# Substitutions in a nanobody against a Streptomyces Tat pathway signal protein

The starting design is a nanobody (VHH) modelled against a largely loop-built surface of a Tat pathway signal protein from Streptomyces. All structures, and all judgements of whether a substitution strengthens, weakens or maintains binding, are computed rather than measured.

Target sequence: MTPALLPAAQADAAAGGRVCFFRDAEGAGGAGHVAWALRDPRNSKRWIWGSTDNAQGDSYTPAGKNNGSWMKNGSWNDIRASLKPDPGHRKNLYDAYRCINTAGGDVAAAQRTFRAMRDNGYQIAYNNCLTKAIAIFRKYSPALGSAHLPNGGGTPPNSYFGPVLTKHARGWETPHTYTPIRHK

Starting design: EVQLLESGGGLVQPGGSLRLSCAASGFTFGKYIMSWVRQAPGKGPEWVSGISEIGDIPYYAASVKGRFTISRDNSKNTLYLQMNSLRAEDTAVYYCARVDQRLRRLETDPRGQGTLVTVSS

In silico complex, binder last:
């Protein structure tokens, strides 16, 4: 048996899939805002991350109109440089993240799902930054069923990130403090 | 100048009801998503409910869903919160707030002075 020869941290770093929510607790007047990230299980240095920032600012945006969805790829440090405060306006917007590991992950399915979420509009309660991240994570790993990733419709992002994932979901790490890499 | 004025709080017994109002001025009320936020003594703020610009999409924190109803009257520039089946844990100062869904914002989002709701025997 060879799997027990490496320290758990080294095996975890090489082993598989991982998804994370990033939380902006002050977003949306205190309801909160989330970004999402997922690791390529075939290349643990490669991450894909994004969000839906509601570019129109309305509670509803029709399909086909710009809903503020965006996606990037890079390293974990590229996430930290990407999810940072706007210059001159405020402190760190994102203040926490929490993650769950998966045995594998389908990056291509996640990317296709992102494009569908980019193109299907916006609705503040049931088709928003949180519900879109959940849809992407579910296509990334079918193991993330409702026991691990409860439905987010009608739930504010702060309530989901904190008490829902803590009390009503399995396998999520406790929140980590998030510190971006700032520009000089 | 954006102004929000909450009213309708008071002392009520468990199981009772209250209706909060928020009078808005200084901005085009019907263009903004609106919300209620509450702060219990010794705790941080807790988002309670939000409602779309024209009033057709309400949404709620799990702790109040089924008991509280948010509404608005854009002709009167007024936001409402009907609170039924009140519990001791609903005791808080309630604030209405204008929501900026588009982007992260400056830390000083417009909020009113609040209205105190006390649920006690």
């Amino acid at each position: 048996m060879t799997p027990a020869l490496l320290p758990a941290a080294q095996a975890d770093a090489a082993a598989g899939g991982r998804v994370c929510f990033f939380r902006d607790a002050e977003g949306a007047g205190g309801a909160g805002h989330v970004a999402w990230a997922l690791r390529d299980p075939r290349n643990s240095k490669r991450w894909i991350w994004g969000s839906t920032d509601n570019a129109q600012g309305d509670s509803y945006t029709p399909a086909g109109k710009n809903n503020g969805s965006w996606m990037k790829n890079g390293s974990w440090n590229d996430i930290r440089a990407s999810l940072k405060p706007d210059p001159g306006h405020r402190k760190n917007l994102y203040d926490a993240y929490r993650c769950i590991n998966t045995a594998g992950g389908d990056v291509a399915a996640a990317q296709r799902t992102f494009r569908a979420m980019r193109d299907n509009g916006y609705q503040i309660a049931y088709n928003n930054c949180l519900t879109k991240a959940i849809a992407i994570f579910r296509k990334y790993s079918p193991a993330l069923g409702s026991a691990h990733l409860p439905n987010g419709g009608g739930t504010p992002p702060n309530s989901y990130f904190g008490p829902v994932l803590t009390k009503h979901a399995r396998g999520w790490e406790t929140p980590h403090t998030y510190t971006p890499i700032r520009h000089k | 100048e954006v102004q929000l004025l909450e009213s309708g709080g008071g002392l009520v017994q468990p199981g009772g009801s209250l209706r909060l109002s928020c009078a808005a001025s200084g901005f085009t009320f019907g263009k903004y998503i609106m919300s209620w936020v509450r702060q219990a003594p010794g705790k941080g703020p807790e988002w309670v409910s939000g409602i779309s610009e024209i009033g057709d999409i309400p949404y709620y924190a799990a702790s109040v869903k089924g008991r509280f109803t948010i509404s608005r009257d854009n002709s009167k520039n007024t936001l409402y919160l009907q609170m039924n089946s009140l519990r001791a844990e609903d005791t808080a100062v309630y604030y209405c707030a204008r929501v900026d869904q588009r982007l992260r914002r400056l830390e000083t989002d417009p909020r009113g002075q609040g209205t105190l709701v006390t649920v006690s025997s």

Numbering is sequential along each chain and follows no antibody scheme. In CDR1, Ile33 rests on target Ser59 and Ile124, while framework Trp47 covers target Gly30, Ala31 and Pro156. In CDR2, Glu53 hydrogen-bonds to target Ser59, and Ile57 and Tyr59 lie along target Gln123 to Ala125. CDR3 reaches target Ala28, Gln56, Gly57 and Leu93. Each step is made from and compared with the reference, the best design so far.

Step 1. S52N replaces a CDR2 serine that grazes target Ser59. Predicted binding is weaker, and the starting design remains the reference. The variant cannot be placed reliably on the target, so contacts offer no explanation, though the larger amide may lack room.

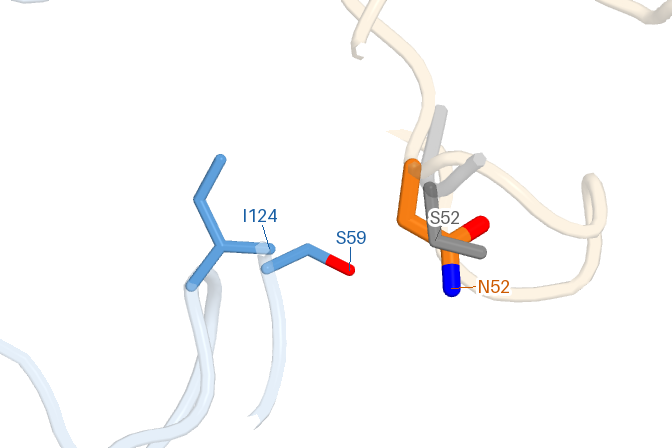
S52N near target Ser59 and Ile124, with the old side chain gray, the new one orange and target residues blue. Throughout, dashed lines are the polar contacts of just the one model drawn; a bond that most other predictions lack is treated as absent in the text.

Step 2. Y59L and D109S replace a CDR2 tyrosine lying on target Ile124 and Ala125 and a CDR3 aspartate that brushes target Gly29. Predicted affinity is higher, and both substitutions enter the reference. Leu59 settles on a different patch, target Gly154, Thr155 and Pro156, while Ser109 has no lasting contact and binder Arg102 eases away from target Gly57. Leucine may suit the nonpolar proline ring, but neither substitution can be credited alone.

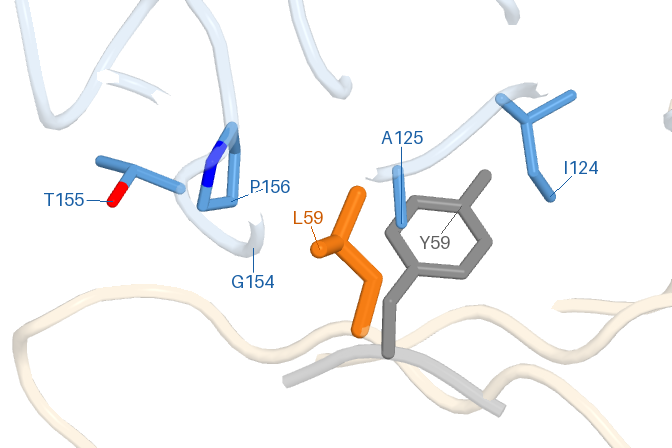
Y59L with target Ile124, Ala125, Gly154, Thr155 and Pro156.

Step 3. S52R and R102G alter binder residues in marginal contact with target Ser59 and Gly57, respectively. The pair is predicted to destabilize the complex greatly and is dropped. No dependable binding geometry emerges. Crowding by arginine or a more flexible CDR3 could be responsible.

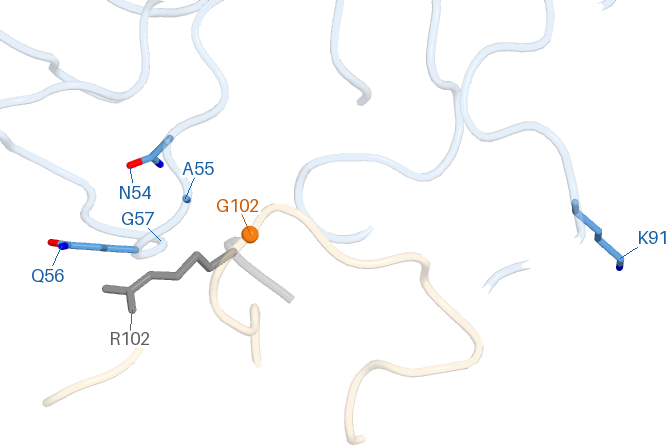
R102G with target Asn54 to Gly57 and Lys91.

Step 4. I33S puts a small polar residue in place of the CDR1 isoleucine that rests on target Ser59 and Ile124. Predicted binding is much weaker, so Ile33 stays. The variant's position on the target is uncertain, but the loss of nonpolar bulk at the interface is a plausible cause.

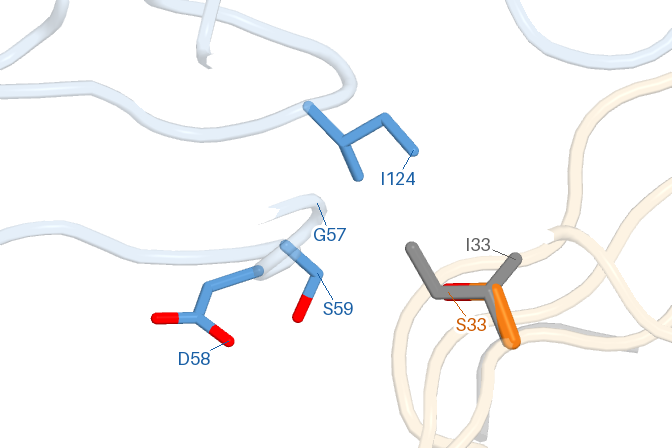
I33S with target Gly57, Asp58, Ser59 and Ile124.

Step 5. R102L exchanges the CDR3 arginine that skims target Gly57 for an uncharged side chain. Predicted affinity is lower, and the reference stands. Leu102 finds no consistent partner. So faint an original contact hardly explains the loss, which may instead reflect the missing charge or a change in loop shape.

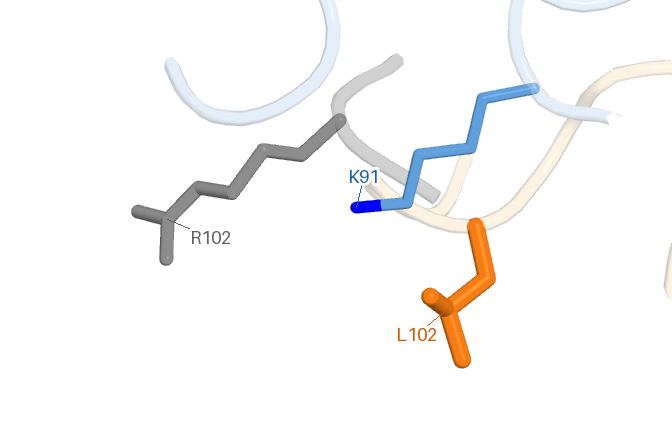
R102L near target Lys91, with the old binder superimposed on the new pose.

Step 6. E53T and R102P are made together. Binder Glu53 hydrogen-bonds to the side chain and backbone of target Ser59, close to the like-charged target Asp58, and Arg102 lightly meets target Gly57. Predicted binding is far weaker, and neither is kept. Thr53 holds no stable contact, and binder Leu59 leaves target Pro156. Pro102 gains a backbone hydrogen bond with target Ala28 and sits against target His33, Asp53 and Asn54. These gains may fail to offset the lost bonds to Ser59, although the effects of the two substitutions cannot be separated.

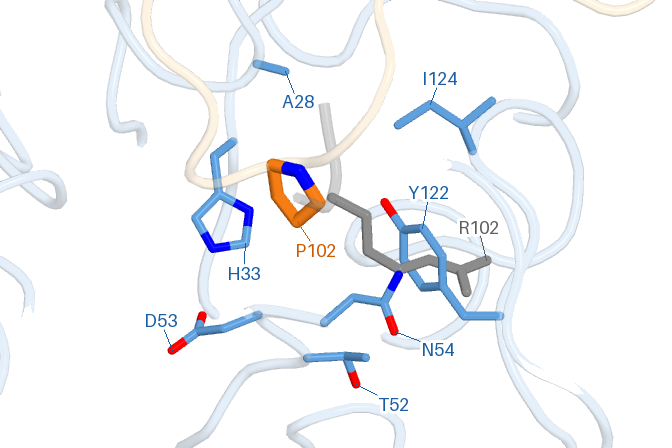
R102P with target Ala28, His33, Asp53 and Asn54, the old binder being superimposed on the new pose.

Step 7. R102E reverses the charge of the arginine at the edge of target Gly57. It is predicted to destabilize the complex severely and is discarded. Glu102 has no persistent contact. Binder Arg104 gains a hydrogen bond to the backbone of target Asp53, but binder Ile33 and Glu53 lose their packing against target Ile124 and Ser59, respectively. The order of arginine, then leucine, then glutamate suggests a preference for positive charge, perhaps owing to target Asp53 and Asp58.

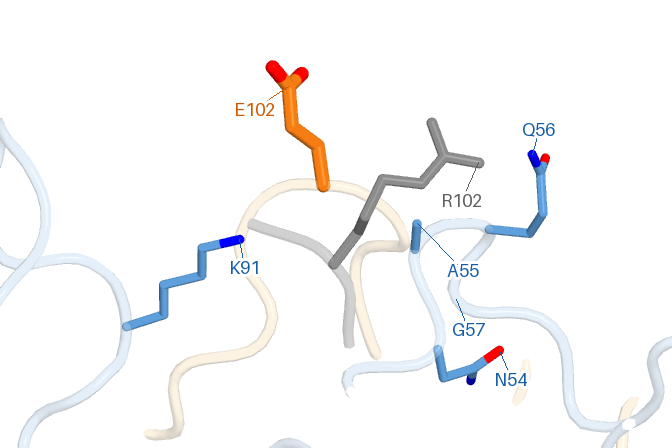
R102E with target Asn54 to Gly57 and Lys91.

Step 8. E107L replaces a CDR3 glutamate that sits close to target Glu26. Predicted binding is stronger, and this variant becomes the reference. Leu107 lies against Glu26, while binder Ile33 loses contact with target Ile124. The likely benefit is that repulsion between carboxylates gives way to packing by a neutral side chain.

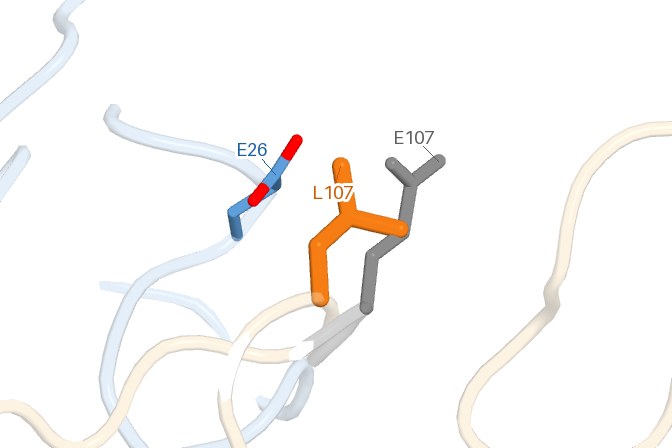
E107L beside target Glu26.

Step 9. S52Q lengthens the CDR2 serine that just reaches target Ser59. Predicted affinity is much lower, and serine is retained. The complex cannot be modelled with confidence. Every larger residue tried here shares that result, which suggests that space is tight.

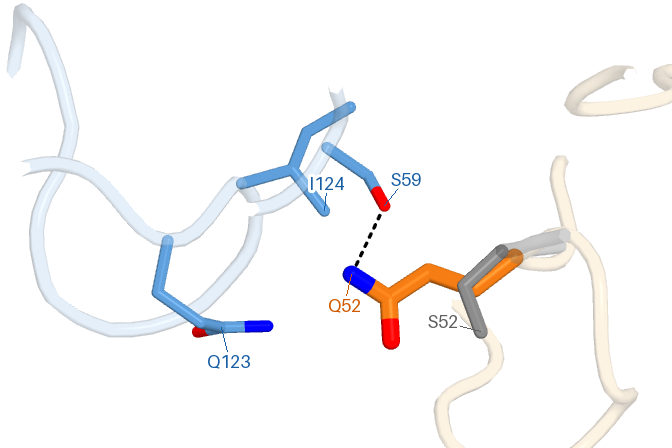
S52Q with target Ser59, Gln123 and Ile124.

Step 10. I57N introduces an amide where the CDR2 isoleucine leans on target Gln123 and Ile124. Predicted binding weakens sharply, leaving the reference unchanged. Asn57 hydrogen-bonds to Gln123 and touches target Ala125. Binder Ile33, Glu53 and Leu59 also pick up contacts, whereas Leu107 parts from target Glu26. The new hydrogen bond probably does not repay the loss of nonpolar packing and the cost of stripping water from an amide.

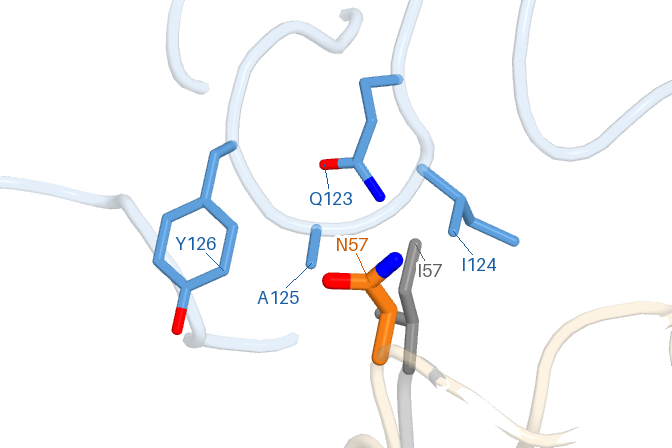
I57N with target Gln123, Ile124, Ala125 and Tyr126.

Step 11. R104M replaces a CDR3 arginine that pairs its backbone with those of target Ala28 and Gly29 and hydrogen-bonds to the backbone of target Asp53. The variant has lower predicted affinity and is set aside. Met104 keeps only the Gly29 bond, and binder Glu53 no longer packs against target Ser59. Methionine is long but its side chain cannot donate hydrogen bonds, which may account for the loss.

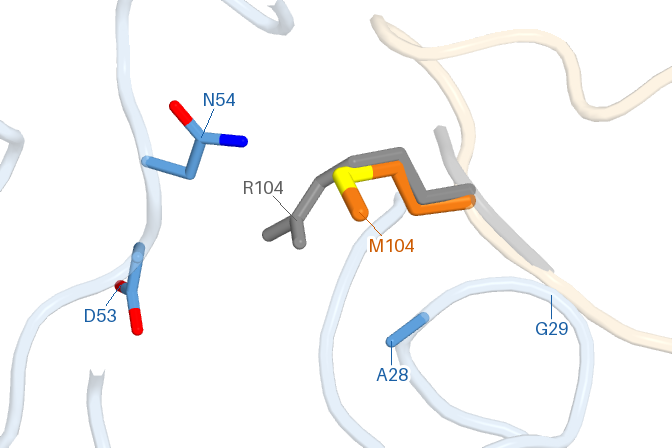
R104M with target Ala28, Gly29, Asp53 and Asn54.

Step 12. E53S shortens the glutamate that bonds to and rests on target Ser59, near target Asp58. It is predicted to destabilize the complex considerably, so Glu53 stays. Ser53 hydrogen-bonds to both target residues without the charge repulsion, so local contacts do not explain the result. Binder Leu106 and Leu107 both lose their packing on target Glu26, hinting that the shorter side chain shifts how the nanobody sits.

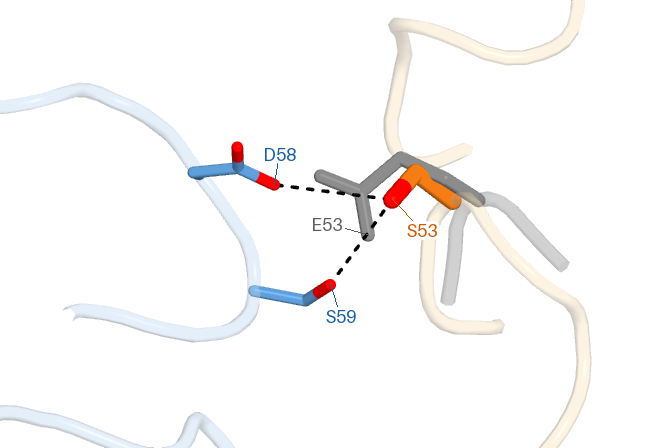
E53S with target Asp58 and Ser59.

Step 13. R104H and L107Y replace the arginine bonded to the backbone of target Ala28, Gly29 and Asp53 and the leucine resting on target Glu26. Predicted affinity is far lower, and both are rejected. His104 retains only the Ala28 bond, Tyr107 packs against and hydrogen-bonds to target Arg90, and binder Arg105 gains contact with target Leu93. Step 11 suggests that losing Arg104 contributes, but the share due to tyrosine is unknown.

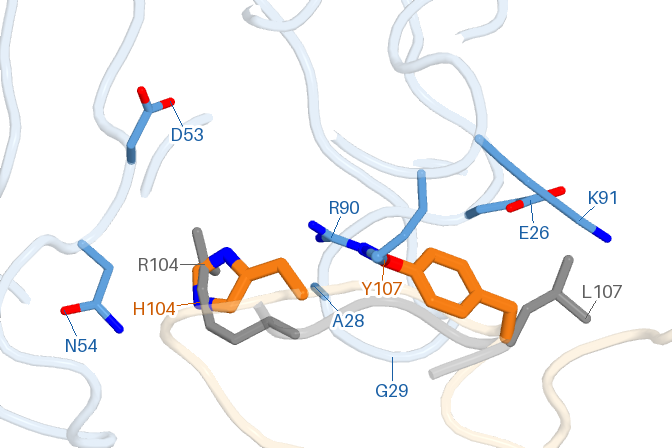
R104H and L107Y with target Glu26, Ala28, Gly29, Asp53 and Arg90.

Step 14. R105K alters a CDR3 arginine that forms salt bridges with target Asp24 and Glu26, packs against Glu26 and target Lys91, and bonds to the Lys91 backbone. Predicted binding is weaker, and arginine is kept. Lys105 only brushes target Glu26, Gly27 and Leu93, and binder Leu107 comes off Glu26. Charge alone appears insufficient, probably because arginine's broad guanidinium group bridges partners that lysine cannot.

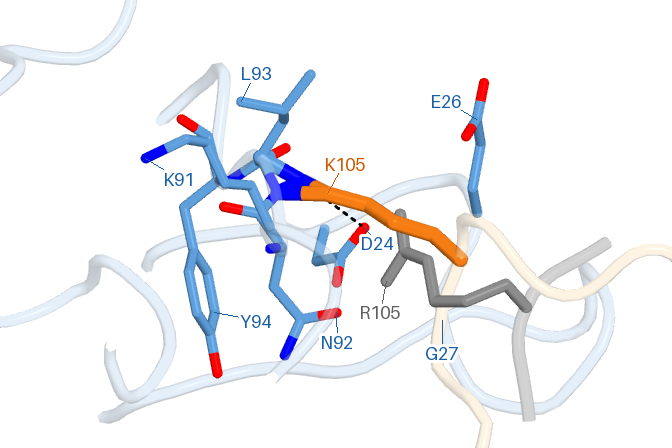
R105K with target Asp24, Glu26, Gly27, Lys91 and Leu93.

Step 15. R105H places histidine at the same salt-bridging position opposite target Asp24 and Glu26. The substitution lowers predicted affinity and is not carried forward. His105 makes no sustained contact, and binder Leu106 and Leu107 lose their packing on Glu26, although Arg104 now reaches target Lys91 and Asn92. A short, mostly neutral ring is presumably a poor partner for these acids.

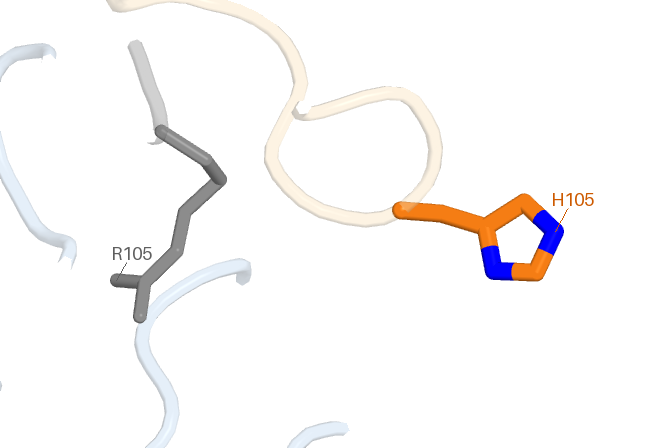
R105H with the old binder superimposed on the new pose and no target residue near enough to draw.

Step 16. L59F and L106Y make two binder leucines aromatic. Leu59 contacts target Gly154 and Pro156, while Leu106 pairs its backbone with that of target Glu26 and nestles against Glu26, Gly29 and Gly30. Predicted binding is much weaker, and both leucines remain. No reliable arrangement is obtained, so the cause is unresolved, though either ring might be too bulky for its site.

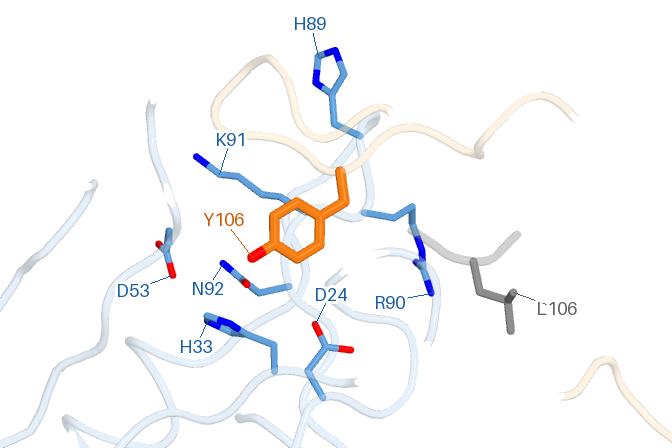
L106Y superimposed on the earlier design's pose, with target Asp24, His33, Asp53 and His89 to Asn92.

Step 17. Q101K adds a positive charge where a CDR3 glutamine lies on target Gly57. It is predicted to stabilize the complex and joins the reference. Lys101 keeps the Gly57 contact and forms a salt bridge with target Asp58, and binder Arg104 gains packing on target Asn54. The gain probably comes from pairing opposite charges without sacrificing the existing fit.

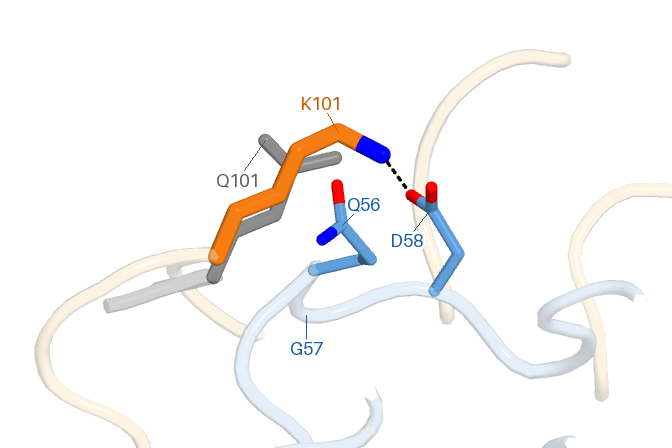
Q101K with target Gln56, Gly57 and Asp58.

Step 18. L59Y and R102E replace the leucine on target Gly154 and Pro156 and the arginine that now grazes target Lys91. Predicted affinity is lower, and the reference holds. Tyr59 turns to target Ile124, and Glu102 only just meets target Arg90. Step 7 makes the charge reversal a likely contributor, while the effect of tyrosine is not isolated.

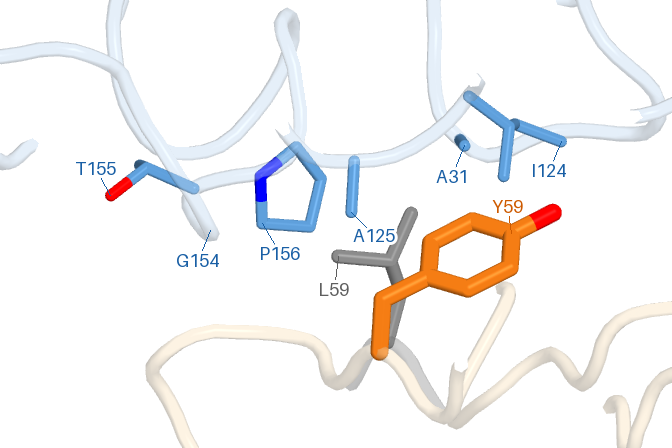
L59Y with target Ile124, Ala125 and Gly154 to Pro156.

The best design overall is that of step 17, which carries Y59L, Q101K, E107L and D109S. Its predicted binding is far stronger than that of the starting design, and its interface is modelled with confidence.

Final design: EVQLLESGGGLVQPGGSLRLSCAASGFTFGKYIMSWVRQAPGKGPEWVSGISEIGDIPLYAASVKGRFTISRDNSKNTLYLQMNSLRAEDTAVYYCARVDKRLRRLLTSPRGQGTLVTVSS

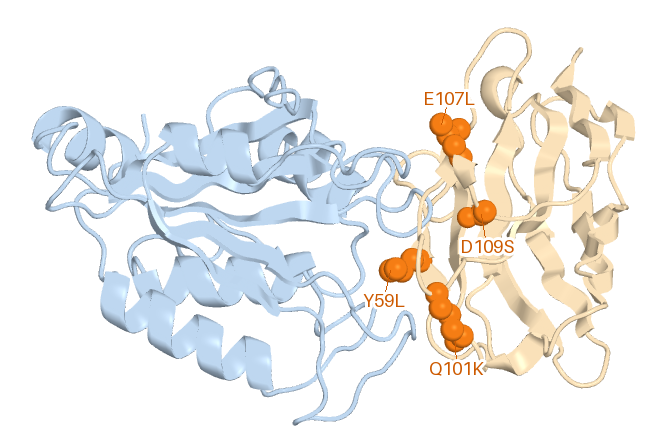
The final complex, with the target pale blue, the binder pale orange and side chains that differ from the start as orange spheres.

The predictions favor a CDR3 that complements the target's acidic residues: Lys101 for target Asp58, Arg105 for target Asp24 and Glu26, and neutral Leu107 beside Glu26. Binder Arg104 and Leu106 fasten this loop to the target through backbone hydrogen bonds. Arginine is also preferred at binder position 102, despite making little direct contact.

Elsewhere they favor nonpolar side chains, with Ile33 on target Ser59 and Ile57 on target Gln123 and Ile124, alongside a small Ser52 and a Glu53 that bonds to target Ser59. Binder Trp47 and Leu59 cover target Pro156, although Trp47 is never varied and Leu59 is never tested alone.

The predictions disfavor acids at binder positions 102 and 107, larger residues at 52, small polar residues at 33, 53 and 57, and the replacements tried for Arg104 and Arg105, even when the charge is conserved.